How does a protein grip a patch that is part grease and part charge? On this target, L-dopachrome isomerase from a flowering plant, the site mixes leucines, valines, prolines and a tyrosine with acidic side chains. A binder has to cover the nonpolar surface without stranding those charges away from water, and the one examined here is an 87-residue helical minibinder.

The target sequence: MPTLNLFTNLPVDTVVASDILRDATKAVAKIIGKPESYVMILLNGGVPIAFAGTEEPAAYGELISIGGLGPSVNGKLSSTIAEILQTKLYIDSSRFYIKFYDVQRSFFGFNGSTF

The starting binder: SKLKRVLLLVRIYMNFQGEHHPKYAKKAEKLYEKFKKLFKKNGDDDDDDDEEDEEEMEKLKKLLEKLIKKSKKHSKWFLRILKKIFK

Backbone model:
Amino acid sequence: MPTLNLFTNLPVDTVVASDILRDATKAVAKIIGKPESYVMILLNGGVPIAFAGTEEPAAYGELISIGGLGPSVNGKLSSTIAEILQTKLYIDSSRFYIKFYDVQRSFFGFNGSTF
Amino acid sequence: SKLKRVLLLVRIYMNFQGEHHPKYAKKAEKLYEKFKKLFKKNGDDDDDDDEEDEEEMEKLKKLLEKLIKKSKKHSKWFLRILKKIFK
């Protein structure tokens, strides 16, 4: 149920995308403390982004989870996801925003129902 | 390694140009293959002190710099990353 939705203005080919998806899945599962089988990662490349008045490479993320979030966990998620984007796409961490959403089970649909 | 990181940068550049400038993307692909050939020749166990490989690396780096400068859009960003790799 942890869901990470990532957007960047860099185009991302399937090889680089698979590498990012794999690294992000492992990182999110480990930091939140949930099985990898519950993690979903979306990567949206080639999305127009302006930040601080420039279109230089940047990224935005949203992470939704049923619990498991808090100041310490969120800090680790922010820094670890930023490092993945720096290492795999060379996006500077100062050009990356991520927002965290803690949601209740009844507000998260799966398998034709809710959690 | 330096060679692994420059391969990634060329891949990012090639993808970036392929949307709008197939000519630059094609030139980048040729450079990618030349860097890749140098990486396969040396592997991960090579001597960093090989003068021939260092000269070939510098030659390919300069060709990449010239290509990035011609393409203009985000050229400063690409050059900054390239500089960090070879620092």

Every structure and effect below is computed, and none has been confirmed by experiment.

At the start, the binder's first helix runs past the target's Leu10, Pro11, Asp13 and Val15 and meets Lys88 to Tyr90. Its fourth helix and the preceding loop face Glu55 to Pro57, and that helix also reaches Tyr90. Each step substitutes binder residues in the template, the best design so far.

Step 1. What does Arg5His + Phe16Tyr + Ile85Leu do?

Result: Predicted affinity falls sharply, and no reliable bound arrangement emerges. In the template, Arg5 hydrogen bonds through its backbone to the target's Tyr90, Ile85 grazes the same residue, and Phe16 rests on Pro11. An added hydroxyl may suit that nonpolar contact poorly, but any of the three changes could be responsible.

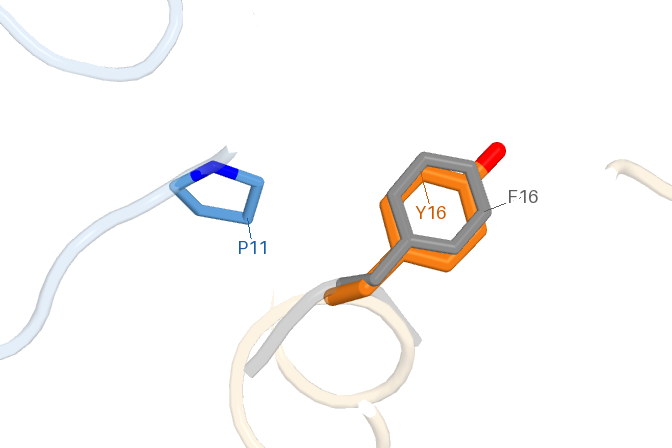
Phe16Tyr beside the target's Pro11, with the old side chain gray, the new one orange and target residues blue. Only one of the repeated predictions is pictured each time, with dashes for its possible hydrogen bonds; the text counts only contacts that most of the models share.

Step 2. How does Lys73Pro + His74Arg play out in the loop?

Result: The pair is predicted to be very harmful, leaving the binder's placement uncertain. Lys73 has no lasting target contact, whereas His74 hydrogen bonds to the backbone of the target's Glu55. Proline restricts the chain and could distort this loop.

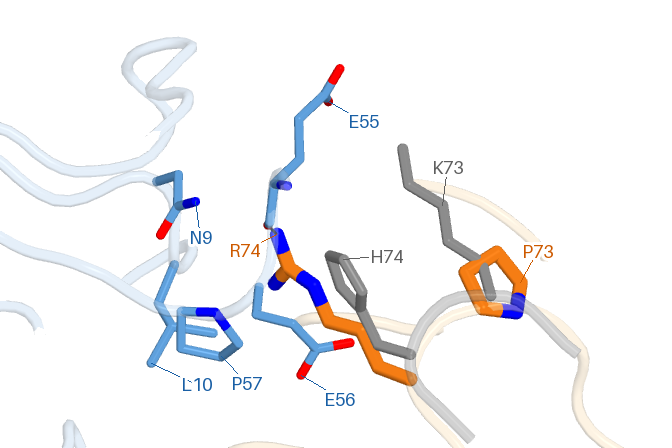
Lys73Pro + His74Arg with the target's Asn9, Leu10 and Glu55 to Pro57.

Step 3. What about Asn15Ala + His74Arg?

Result: Predicted affinity is essentially unchanged, and the template stays. Arg74 keeps the bond to the target's Glu55 backbone, which makes proline the likelier culprit in step 2. Ala15 still touches the target's Pro11 but gives up Asp13. Meanwhile the binder's Leu8 reaches the target's Val16 and Trp77 reaches Leu10, so gains and losses may cancel.

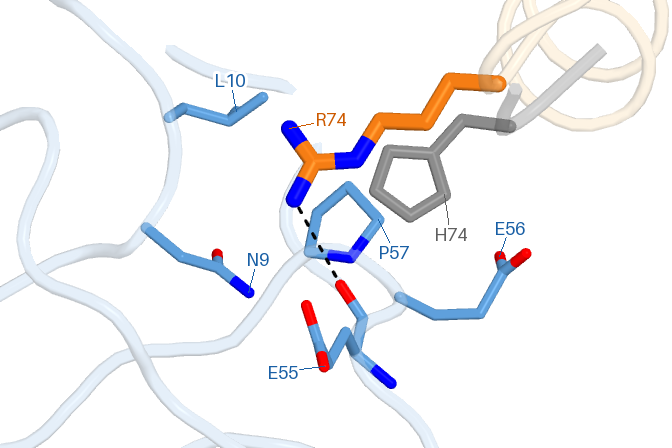
His74Arg with the target's Asn9, Leu10 and Glu55 to Pro57.

Step 4. Where does Leu8Ile + Gln17Met lead?

Result: The variant is less likely to bind, by the model. Leu8 lies against the target's Lys88 and Tyr90, but isoleucine, which branches closer to the backbone, keeps only Tyr90. Position 17 makes no persistent contact either way. Despite some new packing from the fourth helix, Arg11 leaves the target's Val15 and His74 loses its hydrogen bond.

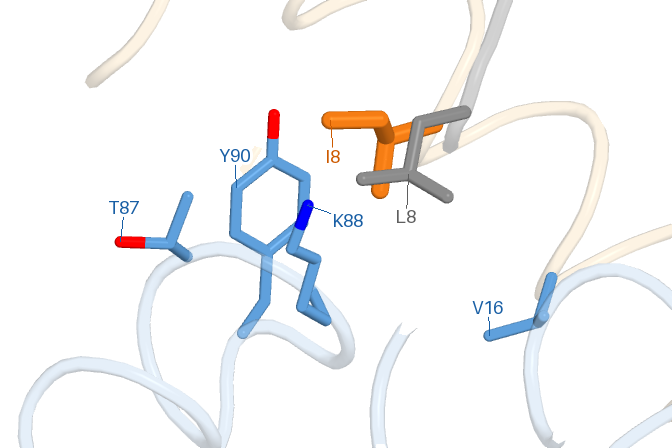
Leu8Ile with the target's Val16, Thr87, Lys88 and Tyr90.

Step 5. What comes of Arg5Lys + Met57Leu + Ile81Val?

Result: Predicted affinity rises, and this becomes the template. Lys5 keeps the backbone bond to the target's Tyr90, Val81 touches that tyrosine as isoleucine did, and the binder's position 57, in the third helix, remains off the interface. The contacts do not explain the gain.

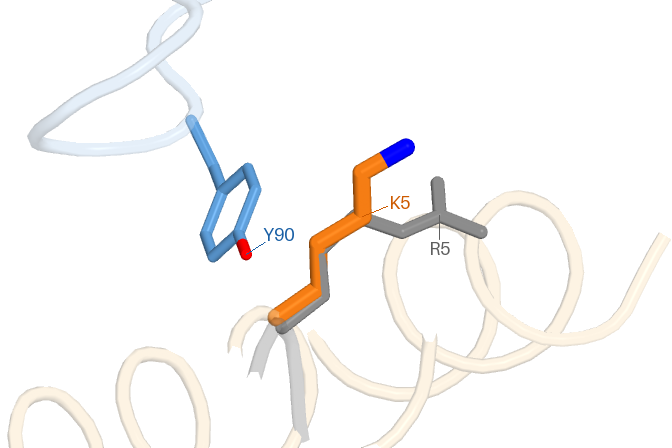
Arg5Lys beside the target's Tyr90.

Step 6. How does the new template respond to Asn15Ala + Phe16Val?

Result: The pair is predicted to stabilize the complex and is carried forward. Both smaller residues still touch the target's Pro11, though Asn15's hydrogen bond to Asp13 goes, as does His74's to Glu55. Leu8 gains the target's Val16 and Trp77 gains Leu10, as in step 3, which shared Asn15Ala. Less bulk may let the binder settle closer, although neither substitution is tested alone.

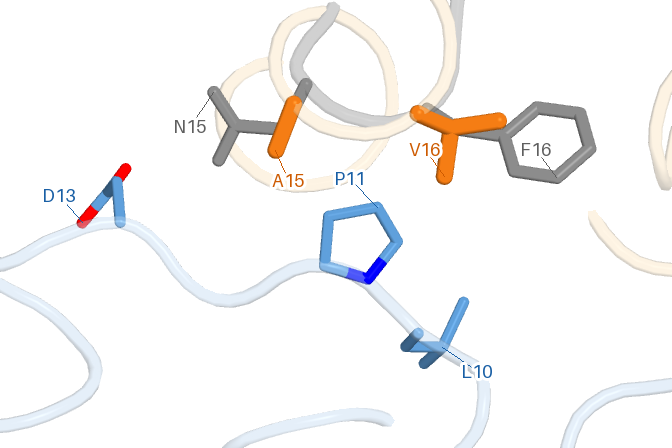
Asn15Ala + Phe16Val with the target's Leu10, Pro11 and Asp13.

Step 7. What happens with Arg11Gly + Ile85Gln?

Result: Predicted affinity drops steeply, with no dependable binding geometry. Arg11 forms a salt bridge with the target's Asp13 and leans on Val15. Glycine can do neither and tends to loosen helices. Glutamine also makes position 85 polar, so the cause is not isolated.

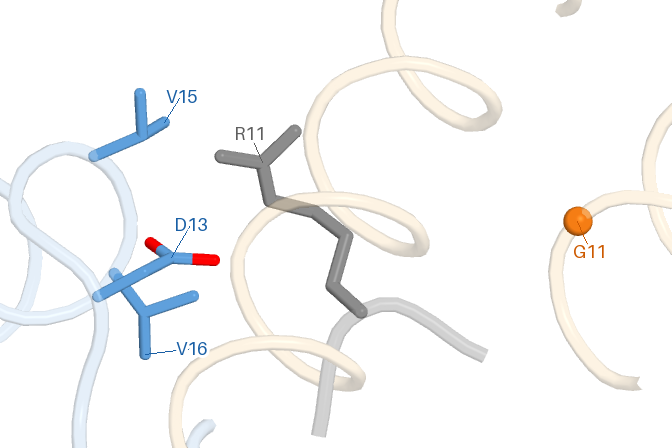
Arg11Gly, overlaid on the template's pose, with the target's Asp13, Val15 and Val16.

Step 8. And Lys5Leu + Ile12Phe + Ile85Asp?

Result: These are predicted to destabilize the complex severely, and no clear pose remains. Ile12 nestles among the target's Leu10, Leu89 and Tyr90, where a ring may not fit. The variant also removes a positive charge at position 5 and adds a negative one at 85, both near Tyr90.

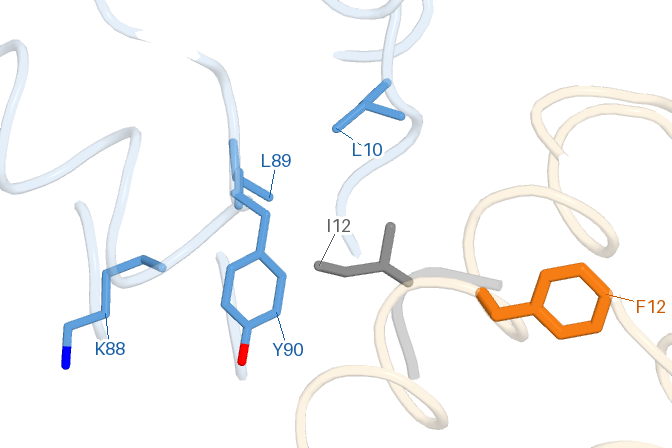
Ile12Phe, overlaid on the template's pose, with the target's Leu10 and Lys88 to Tyr90.

Step 9. What is the effect of Leu8Phe + Val81Gln + Ile85Ala?

Result: Binding becomes far less likely, by the model, which cannot place the binder with confidence. All three original residues touch the target's Tyr90, Ile85 only lightly. Making one larger, one polar and one smaller plausibly disrupts the nonpolar cover around that ring.

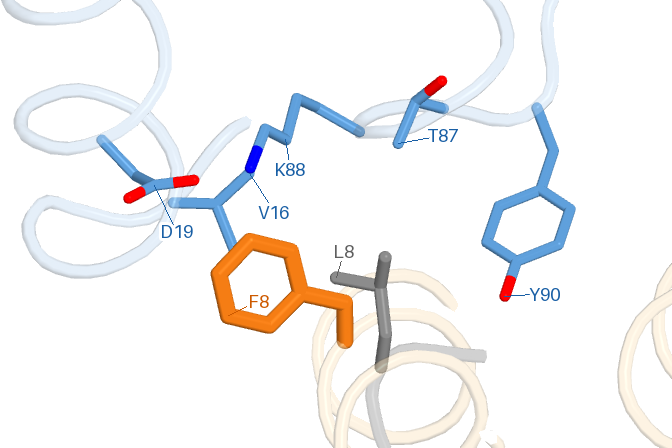
Leu8Phe with the target's Val16, Asp19, Thr87, Lys88 and Tyr90.

Step 10. How does Leu9Glu + Ile85Val fare?

Result: It is predicted to be very harmful, again without a trustworthy pose. Leu9 presses against the target's Tyr90, where a carboxylate would be costly to shield from water. Valine at 85 looks milder, but every variant altering Ile85 has lost its pose, so it cannot be cleared.

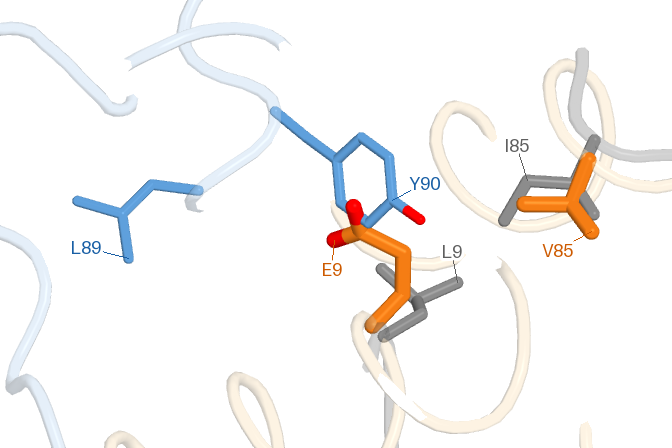
Leu9Glu + Ile85Val, overlaid on the template's pose, with the target's Leu89 and Tyr90.

Step 11. What follows from Leu8Tyr + Arg11His + Val81Arg?

Result: Predicted affinity falls a long way, and the docking is unresolved. Bulky, more polar side chains replace Leu8 and Val81, which both meet the target's Tyr90. Histidine, shorter than arginine and usually neutral, is also unlikely to maintain the salt bridge to Asp13.

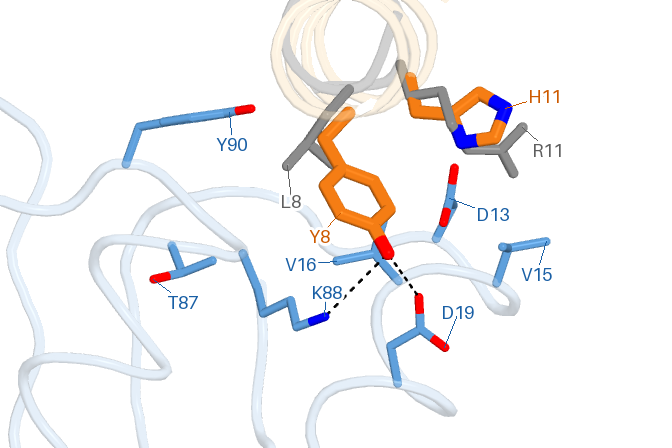
Leu8Tyr + Arg11His with the target's Asp13, Val15, Val16, Asp19, Thr87, Lys88 and Tyr90.

Step 12. What does Leu9Ile + Arg11His change?

Result: The complex is predicted to be much less stable. Ile9 still meets the target's Tyr90, while His11 replaces the Asp13 salt bridge with a hydrogen bond and loses Val15. Leu8 also parts from the target's Val16, and Ile12 from Leu10. Arginine's charge and reach probably matter, though Ile9 may contribute.

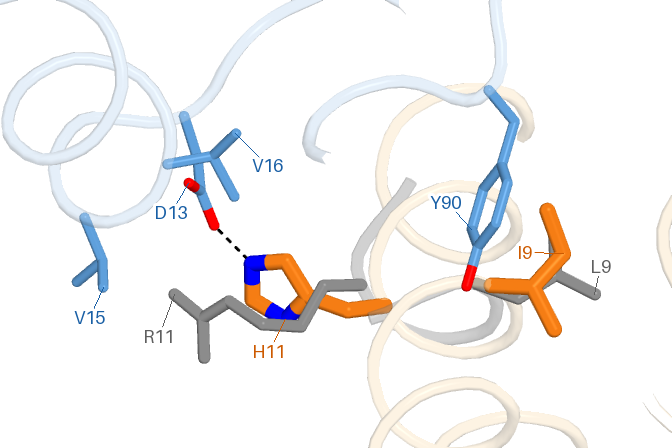
Leu9Ile + Arg11His with the target's Asp13, Val15, Val16 and Tyr90.

Step 13. How about Lys5Arg + Leu8Ile + Val81Phe?

Result: A large fall in predicted affinity comes with no credible pose. Arg5 and Ile8 have each appeared in docked designs, so suspicion falls on Phe81, which may crowd the target's Tyr90 where valine and isoleucine fit.

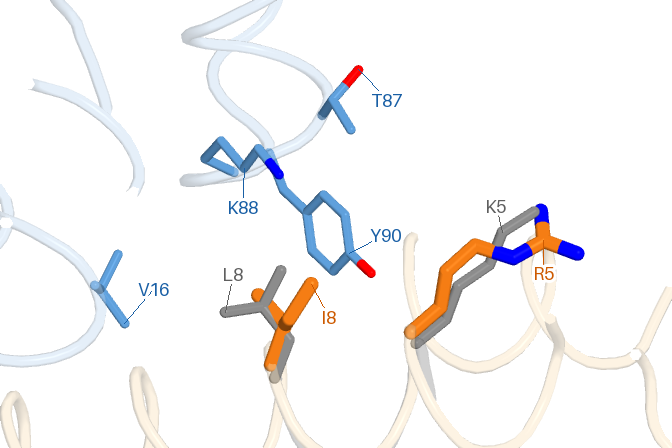
Lys5Arg + Leu8Ile with the target's Val16, Thr87, Lys88 and Tyr90.

Step 14. What does Lys5Gly + Arg11Gln + Trp77Ala bring?

Result: The model finds binding much less likely and settles on no firm arrangement. Trp77 spans the target's Leu10, Pro57 and Tyr90, far beyond alanine's reach. Glutamine lacks the charge to pair with Asp13, and glycine may fray the first helix. Any of these could account for the loss.

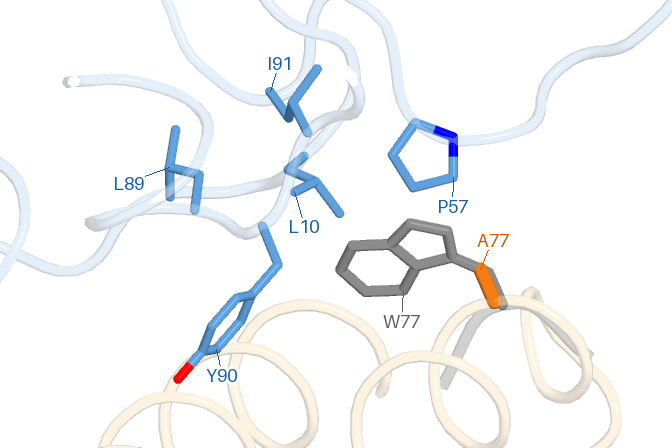
Trp77Ala, overlaid on the template's pose, with the target's Leu10, Pro57 and Leu89 to Ile91.

Step 15. What is the outcome of Leu8Asn + Ala15Asn?

Result: Predicted affinity falls. Asn8 hydrogen bonds to the target's Tyr90 and the Lys88 backbone, and Asn15 regains its bond to Asp13. However, position 8 stops packing against the target's Val16 and Lys88, and Ile12 loses Leu10. The new bonds, which compete with water, apparently do not repay the lost nonpolar contact.

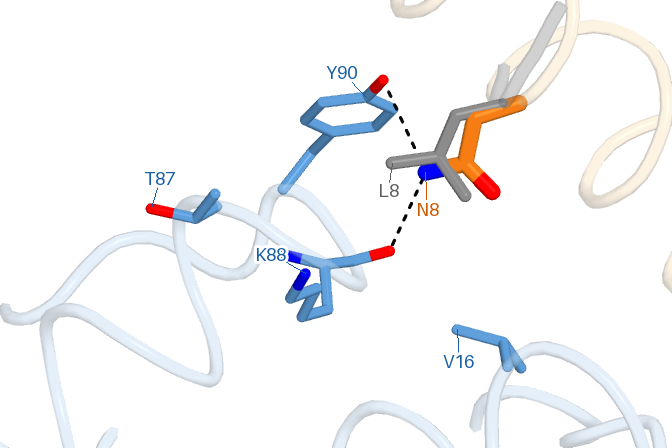
Leu8Asn with the target's Val16, Thr87, Lys88 and Tyr90.

Step 16. What does Ala15Lys + Val16Ile + Trp77Tyr do?

Result: The set is predicted to destabilize the complex greatly. Lys15 extends to the target's Val12 and Asp13, and Ile16 to Leu10. Tyr77 hydrogen bonds to the Leu89 backbone but no longer reaches Leu10. Ile12 also loses Leu10, Leu8 loses the target's Val16, and Arg80's salt bridge with Glu56 breaks. Added bulk at 15 and 16, or the smaller ring at 77, may shift the binder.

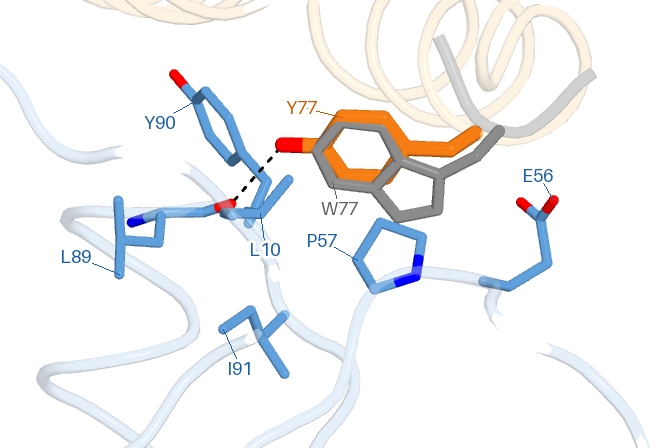
Trp77Tyr with the target's Leu10, Glu56, Pro57 and Leu89 to Ile91.

The best design overall comes from step 6 and carries Arg5Lys + Asn15Ala + Phe16Val + Met57Leu + Ile81Val. It is predicted to bind far better than the start, with a confidently modelled interface.

Its sequence: SKLKKVLLLVRIYMAVQGEHHPKYAKKAEKLYEKFKKLFKKNGDDDDDDDEEDEEELEKLKKLLEKLIKKSKKHSKWFLRVLKKIFK

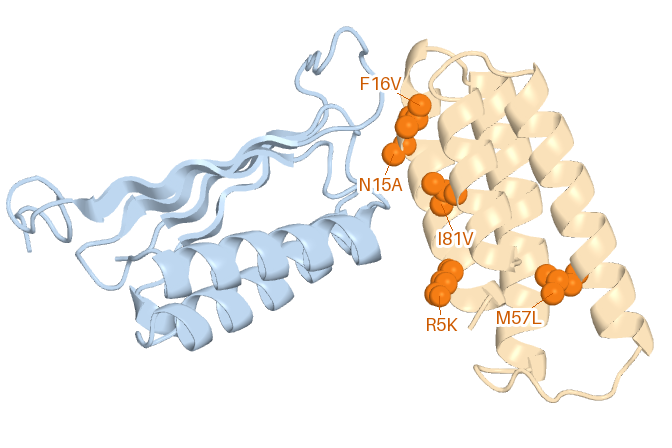
The final complex, with the target pale blue, the binder pale orange and side chains that differ from the start as orange spheres.

So what does this target want? The predictions favor a close nonpolar cover around its Tyr90 and Leu10, built from the binder's Leu8, Leu9, Ile12, Val81 and the broad ring of Trp77, with Lys5 adding a backbone hydrogen bond. They favor small residues, Ala15 and Val16, opposite the target's Pro11. The best design also pairs the flanking acids with arginines, Arg11 to Asp13 and Arg80 to Glu56.

Because the substitutions come in groups, the cautions are inferences. The predictions argue against aromatic or polar replacements for the aliphatic residues around Tyr90, against losing Arg11 or shrinking Trp77, and against proline at binder position 73. Ile85 is safest left alone, despite its slight contact. Extra hydrogen bonds are not favored when they come at the cost of nonpolar packing.